Side-chain preferences of a minibinder against a bacterial YecA family protein

A methionine on a helix near the amino terminus of the target, a bacterial YecA family protein, lay among the largely nonpolar side chains of the site studied here. The binder modelled against this site was a three-helix minibinder of 82 residues. All structures and binding effects described below were computed, and none was measured.

Target sequence: MPSNELNPSQAYRAMFNFLQAYYERTGADDIGALLGSMQLLGDGIPADSAIWSEWLLVVAKVSKES

Starting binder sequence: SLELMRKRRELTRLLLEYAAAFVAAIASEDRRYARRASRESEEALAEYLRDPSSSIRKLARLYRSVLNEMADAFRAKMAANA

In silico complex, binder last:
């Protein structure tokens, strides 16, 4: 079991939390809009399926390069 | 315009890609991967930082700032673990 690796949902949540803190500190409207499109449902899947699909592609690319 | 919309989408895709790379580097404590992500993200943003559109340049600077703060978070984690 990889103890220091994140699954795609954990990585997404970590990124969301980082961007949320950035938005709260800076008020940058474009980050706020991005956070809106990244909202998670209760099951941990983003409400916007297009953003989730793009995230999975990004995670796959990053995994191949690490 | 359609061109500006495409550029904004591409910048957002780049942000997501390199943010994911920094999250992975932080989780795995991989210094080499973090340095590569910093270099590649700066290279990828370079053309947008020089874009003729001020709105594109502004967005590129914002995303660079976000990624720089993620790089700073990586360095802070590595320092705390030293």
């Amino acid at each position: 079991m990889p103890s220091n690796e994140l699954n795609p949902s954990q990585a997404y949540r970590a990124m969301f939390n980082f961007l949320q803190a950035y938005y709260e500190r800076t008020g940058a409207d474009d980050i706020g809009a991005l956070l809106g499109s990244m909202q998670l449902l209760g099951d941990g899947i983003p409400a916007d399926s297009a953003i989730w699909s793009e995230w999975l592609l990004v995670v796959a690319k990053v995994s191949k390069e690490s | 315009s359609l061109e500006l919309m495409r550029k904004r989408r591409e910048l957002t895709r780049l942000l997501l890609e390199y943010a994911a790379a920094f999250v992975a580097a932080i989780a795995s404590e991989d210094r080499r991967y973090a340095r590569r992500a910093s270099r590649e993200s700066e290279e990828a943003l370079a053309e947008y930082l020089r874009d003729p559109s001020s709105s594109i340049r502004k967005l590129a600077r914002l995303y660079r700032s976000v990624l720089n703060e993620m790089a700073d978070a990586f360095r802070a984690k590595m320092a705390a673990n030293a």

In the starting model, binder helix 1 lay across target Met15, Trp55 and Lys61. Helix 2 met the target's carboxy-terminal end, and helix 3 covered target Phe18, Tyr22 and Ile31. Each mutant was compared with the template, meaning the best design up to that point.

For E69I, the model predicted severely impaired binding. Binder Glu69, on helix 3, had rested against target Phe18 and Tyr22 while forming a salt bridge with Arg25. The mutant could not be placed reliably on the target, so its contacts were unknown. A branched, uncharged isoleucine probably could not replace a side chain that both lay along the rings and reached the arginine. Glu69 was retained.

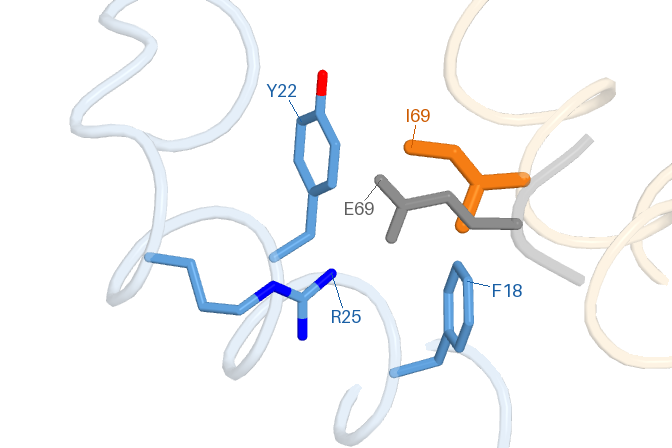
E69I, with the old side chain in gray, the new one in orange, and target Phe18, Tyr22 and Arg25 in blue. Dashes in these pictures mark polar contacts in a single prediction; the text counts only contacts that most of the models share.

With L15M/S28Q, the complex was expected to be about as stable as before. On helix 1, Met15 of the binder only grazed target Leu34, as the leucine had, while Gln28 kept a faint contact with target Asn4 and added another with Ser66. Binder Tyr33 lost its packing on target Ser66, and binder Arg36 its salt bridge to Glu65, without evident net cost. Neither mutation was kept.

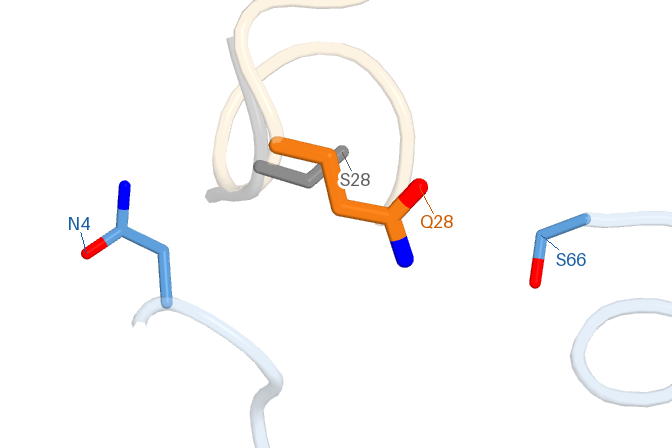
S28Q beside target Asn4 and Ser66.

For the E17W mutant, predicted affinity stayed level with the template. Binder Glu17, on helix 1, had paired with target Lys61 but also sat near the like-charged Glu65. Tryptophan gave up both charge interactions and lay against target Val58 and Lys61, so gains and losses may have cancelled. The template was unchanged.

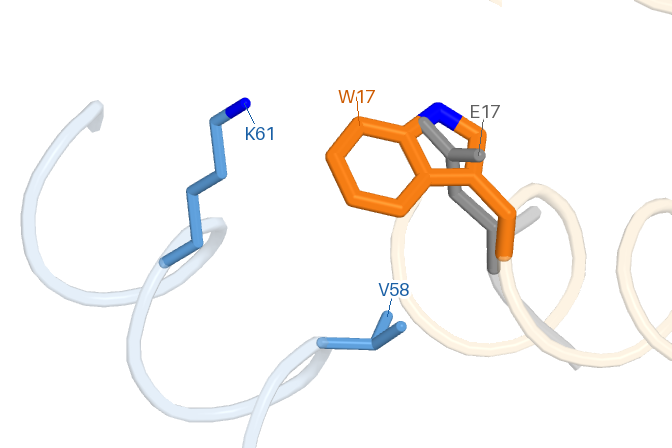
E17W with target Val58 and Lys61.

S28Q alone tended to leave modelled binding as it was. The longer glutamine again brushed target Asn4 and Ser66, where serine had brushed only Asn4. Such glancing contacts with loop residues seemed too slight to matter, and Ser28 stayed in the binder.

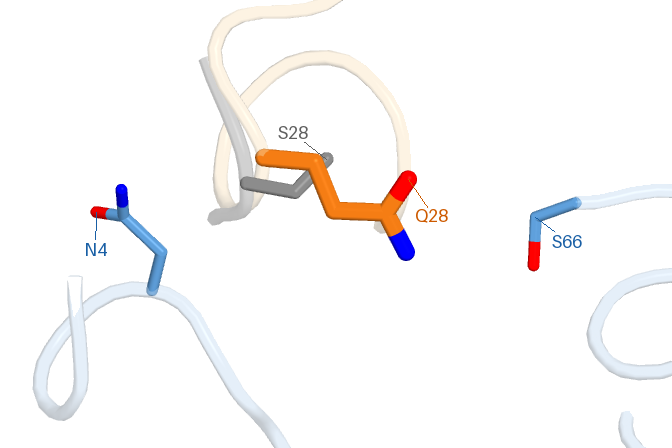
S28Q near target Asn4 and Ser66.

In the model, E17D/L59F made the binder hold the target less tightly. In the template, Glu17 had bridged to target Lys61, and Leu59 on helix 3 had leaned on target Asp30. No dependable arrangement of the mutant complex emerged, and this comparison alone could not assign the loss to either mutation. The pair was discarded.

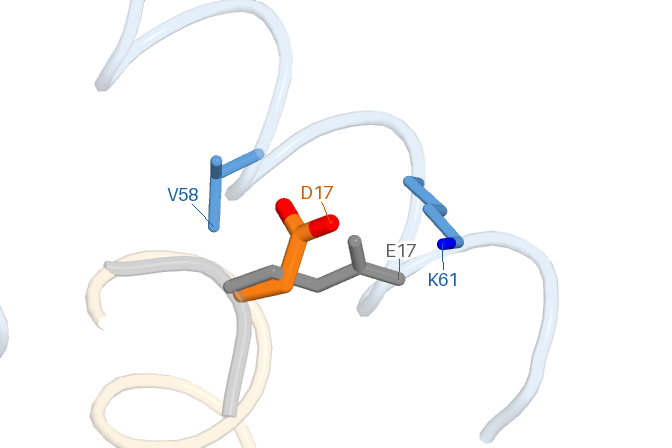
E17D with target Val58 and Lys61.

Y33H was computed to have essentially no effect on binding. Binder Tyr33, on helix 2, had hydrogen-bonded to the backbone of target Val62 and packed against Val62 and Ser66. The smaller histidine merely skimmed target Val62 and Glu65, which suggested that the tyrosine's contacts brought little net benefit. Histidine was not adopted.

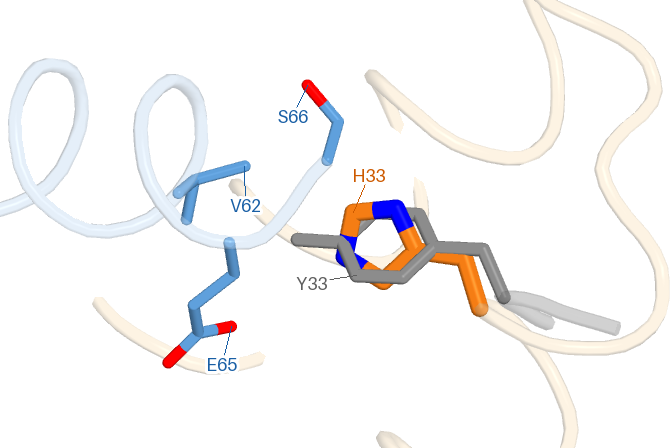
Y33H beside target Val62, Glu65 and Ser66.

For E17D alone, the prediction was broadly unaltered binding. Aspartate, one methylene shorter than glutamate, lost the salt bridge to target Lys61 and scarcely reached Val58 and Val62. That bridge thus appeared dispensable in this template, and the earlier decline with E17D/L59F pointed to Leu59's replacement, alone or in combination. The template kept Glu17.

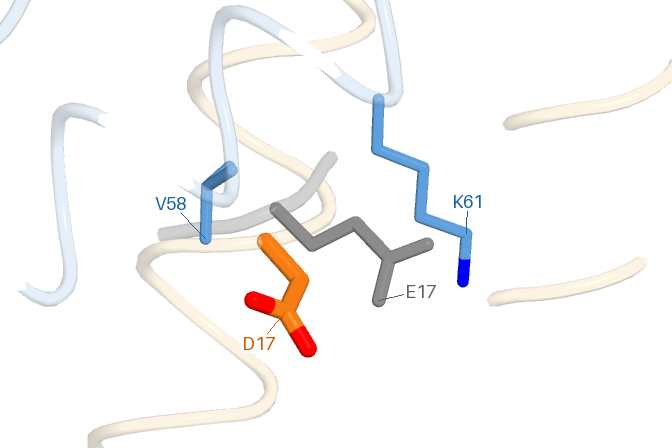
E17D near target Val58 and Lys61.

Once the binder acquired Y33L, the complex was predicted to be more stable. Leucine gave up the tyrosine's hydrogen bond and its packing on target Val62 and Ser66, and made no lasting target contact of its own. The contacts did not explain the gain, although leucine's strong helical preference may have steadied helix 2. Y33L was carried forward as the new template.

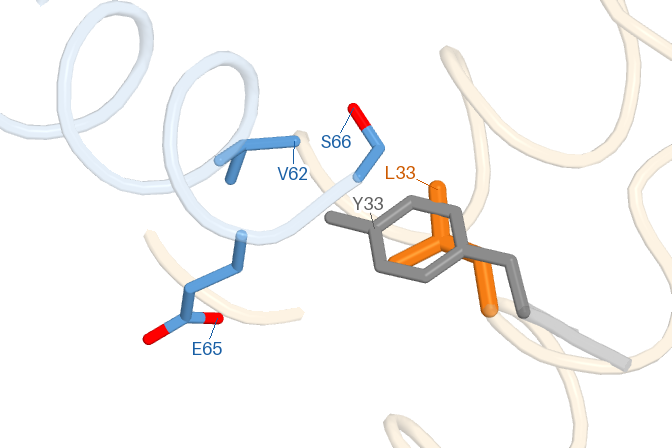
Y33L with target Val62, Glu65 and Ser66.

For the A19G mutant, computed affinity rose sharply. The methyl group of binder Ala19, on helix 1, had pressed on target Met15, whereas glycine hardly touched it. Binder Leu15 and Met70 now packed against that methionine, and binder Leu16 ceased to. Glycine usually destabilizes a helix, but here removing the methyl plausibly gave the target's side chain room to settle between helices 1 and 3. A19G joined the template.

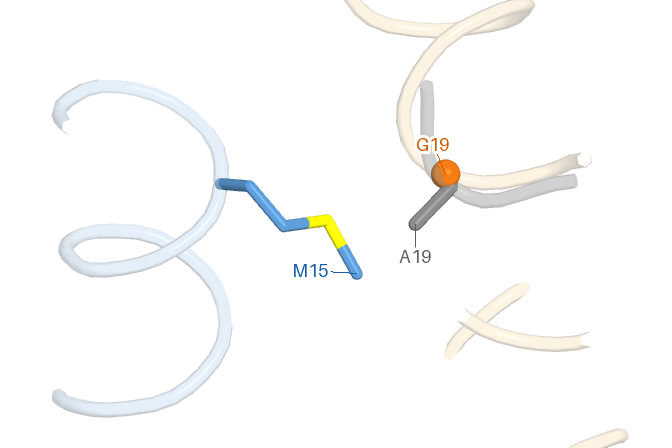
A19G beside target Met15.

V23I/A24M tended to improve modelled binding. On helix 1, Ile23 covered target Ala11, Ala14 and Met15, as valine had in the template. Binder Ala24 had only just reached target Val62, but methionine lay against both Val59 and Val62. Binder Ala21 also gained contact with Val62, although Glu17 came near the like charge of target Glu65. Fuller coverage of nonpolar surface was a likely cause, but the shares of the two mutations could not be separated. Both entered the template.

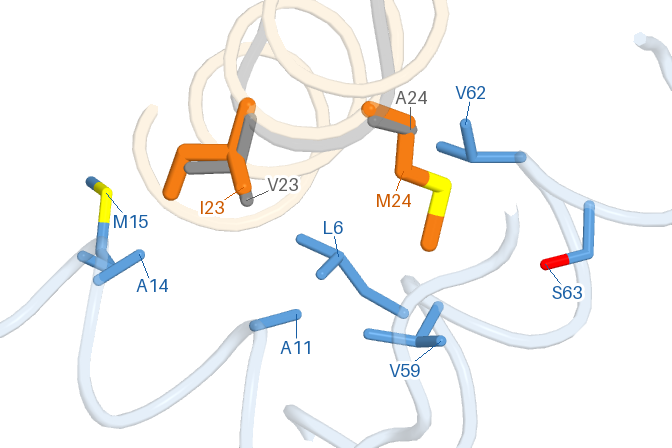
V23I/A24M among target Leu6, Ala11, Ala14, Met15, Val59, Val62 and Ser63.

Y63I left the binder's predicted grip neither tighter nor looser. Binder Tyr63, on helix 3, had rested on target Ile31, while isoleucine found no persistent partner. Binder Leu16 and Met70 also lost their packing on target Met38 and Met15, respectively. These contacts seemed expendable here, but the mutation offered no gain and was left out.

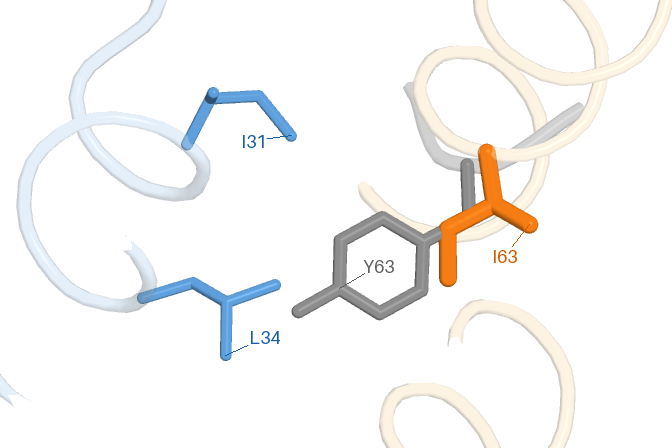
Y63I with target Ile31 and Leu34.

L33F/R36I was computed to be unfavorable for binding. On helix 2, phenylalanine packed against target Ser66, which Leu33 had only grazed in this template. Binder Arg36 had lain along target Glu65 and hydrogen-bonded to its backbone, and isoleucine kept neither contact. Losing this long polar side chain may have been costly, as may restoring a large ring at position 33. The template remained as it was.

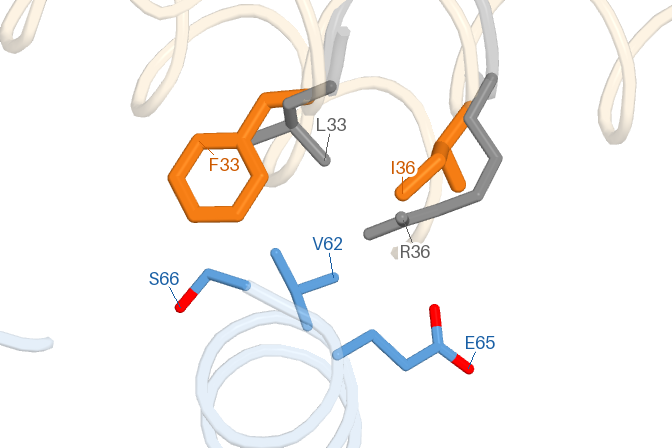
L33F/R36I beside target Val62, Glu65 and Ser66.

For L4D/S65D, the model reported little change in binding. Position 4, on binder helix 1, made no sustained target contact as either residue. On helix 3, Ser65 had hydrogen-bonded to target Tyr22, which aspartate touched only lightly. That hydrogen bond therefore seemed inessential, and neither mutation was carried forward.

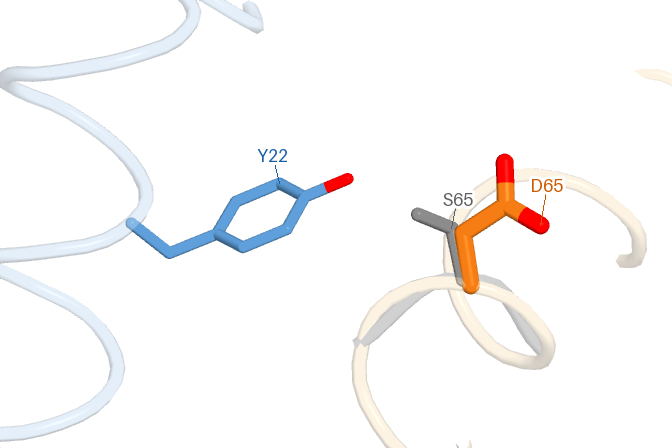
S65D next to target Tyr22.

With E17I, the complex was expected to be less stable. Binder Glu17 had by now packed on target Val58 as well as Lys61, with its salt bridge intact, and isoleucine kept only the Val58 contact. Binder Leu16 lost target Met38, and neither a new salt bridge from binder Arg13 to target Glu54 nor relief of like-charge pairs made up the difference. Because tryptophan and aspartate had been tolerated without the Lys61 bridge, its loss was an incomplete explanation. Isoleucine's branching close to the backbone, or the altered template, may have mattered. Glu17 was kept.

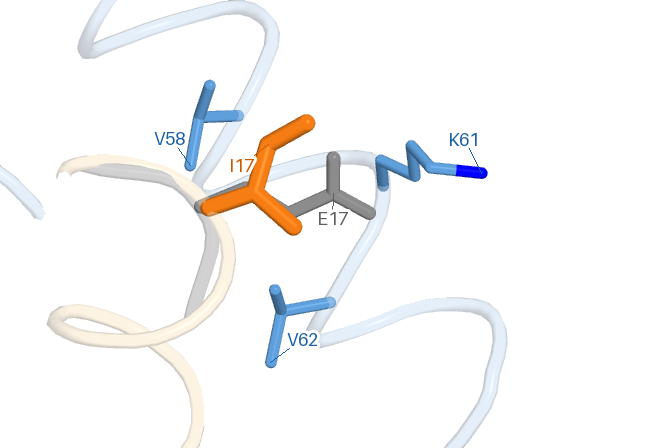
E17I with target Val58, Lys61 and Val62.

For the L62K mutant, predicted affinity held roughly level. Binder Leu62, on helix 3, had nestled against target Tyr22, Ala28 and Ile31. Lysine retained Ala28 and formed a salt bridge with target Asp30, apparently trading nonpolar packing for a charge pair of similar worth. The leucine remained in the template.

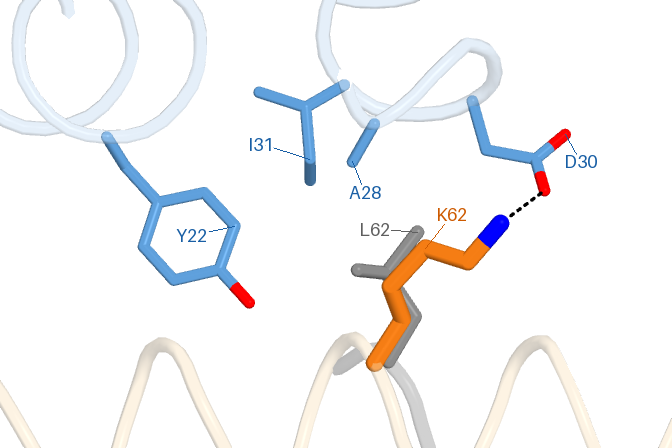
L62K among target Tyr22, Ala28, Asp30 and Ile31.

I23Y/S65M tended to worsen modelled binding. Binder Tyr23 kept target Ala11 and Ala14 and reached Leu6, but lost the isoleucine's contact with Met15. Binder Leu15, Met24 and Ala27 also lost their packing on target Met15, Val59 and Leu6, respectively, as though the ring had displaced helix 1. Methionine at binder position 65 gave up the hydrogen bond to target Tyr22. Since L4D/S65D had tolerated that loss, the tyrosine was the likelier cause, though it was not tested alone. Both mutations were dropped.

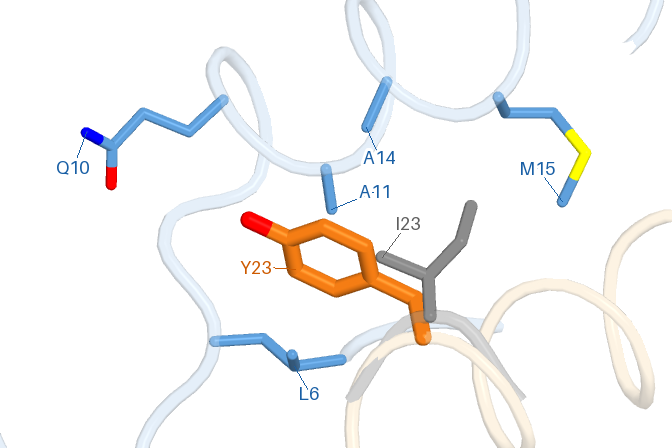
I23Y with target Leu6, Gln10, Ala11, Ala14 and Met15.

L16W loosened the binder's predicted hold on the target. Binder Leu16, on helix 1, had fitted against target Met38, Ile51 and Trp55. Tryptophan kept these partners and added Glu54 and Val58, yet binder Leu15, Glu17 and Ile23 lost their packing on target Met15, Val58 and Ala11, respectively. The bulky indole seemed to win contacts at its neighbors' expense, and leucine was retained.

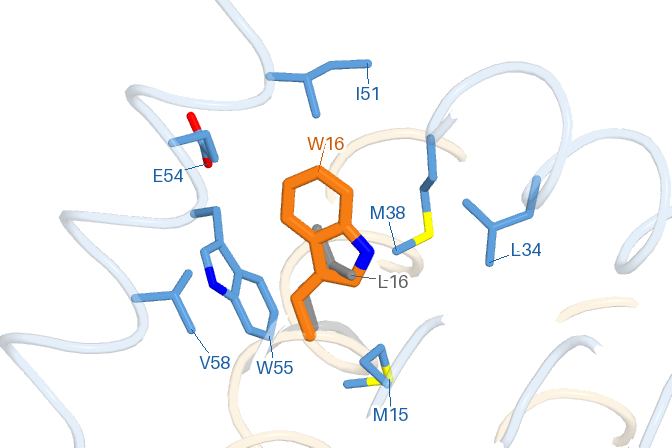
L16W among target Met15, Leu34, Met38, Ile51, Glu54, Trp55 and Val58.

M24I was computed to be about neutral for binding. Binder Met24 had spanned target Val59 and Val62, whereas the shorter isoleucine packed only against Val62. Covering that one valine appeared sufficient, and the template kept its methionine.

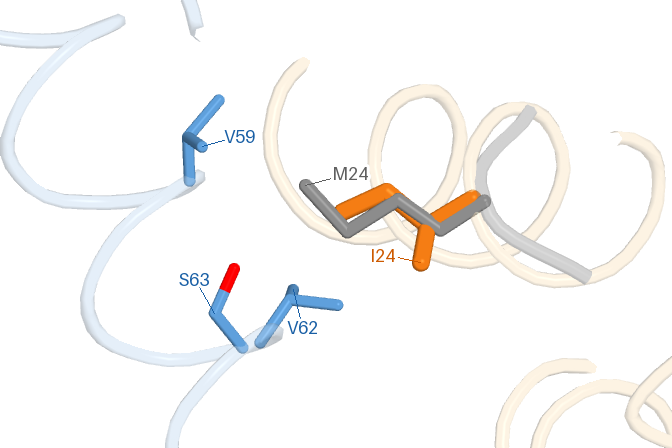
M24I beside target Val59, Val62 and Ser63.

The best design overall carried A19G/V23I/A24M/Y33L. It was predicted to bind far better than the starting design, and its interface was modelled with confidence.

Final binder sequence: SLELMRKRRELTRLLLEYGAAFIMAIASEDRRLARRASRESEEALAEYLRDPSSSIRKLARLYRSVLNEMADAFRAKMAANA

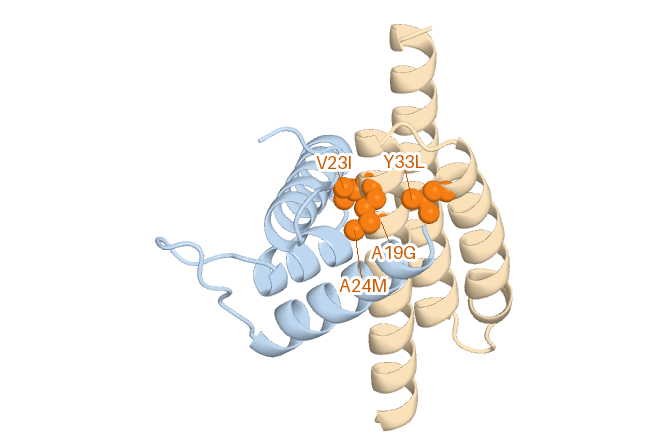
The whole final complex, with the target in pale blue, the binder in pale orange and the side chains that differ from the start as orange spheres.

Taken together, the predictions favored a close nonpolar fit around target Met15. The largest gain came from glycine at binder position 19, with binder Leu15, Ile23 and Met70 surrounding the methionine in the final model. Elsewhere on helix 1, they favored leucine at position 16 against target Met38, Ile51 and Trp55, and methionine or isoleucine at position 24 against target Val62. On helix 3, they strongly preferred glutamate to isoleucine at position 69, where it lay along target Phe18 and Tyr22 and paired with Arg25. On helix 2, they favored leucine at position 33, with Arg36 left to reach the backbone of target Glu65.

The predictions disfavored tryptophan at binder position 16 and isoleucine at 17 or 69. Aromatic residues at 23 or 59, and the L33F/R36I pair, also appeared best avoided, although that evidence came only from double mutants. Binder positions 4, 28, 62, 63 and 65 each tolerated at least one substitution. Across the series, modelled binding seemed to depend more on side chains sized to let their neighbors pack than on how much of the target any one of them touched.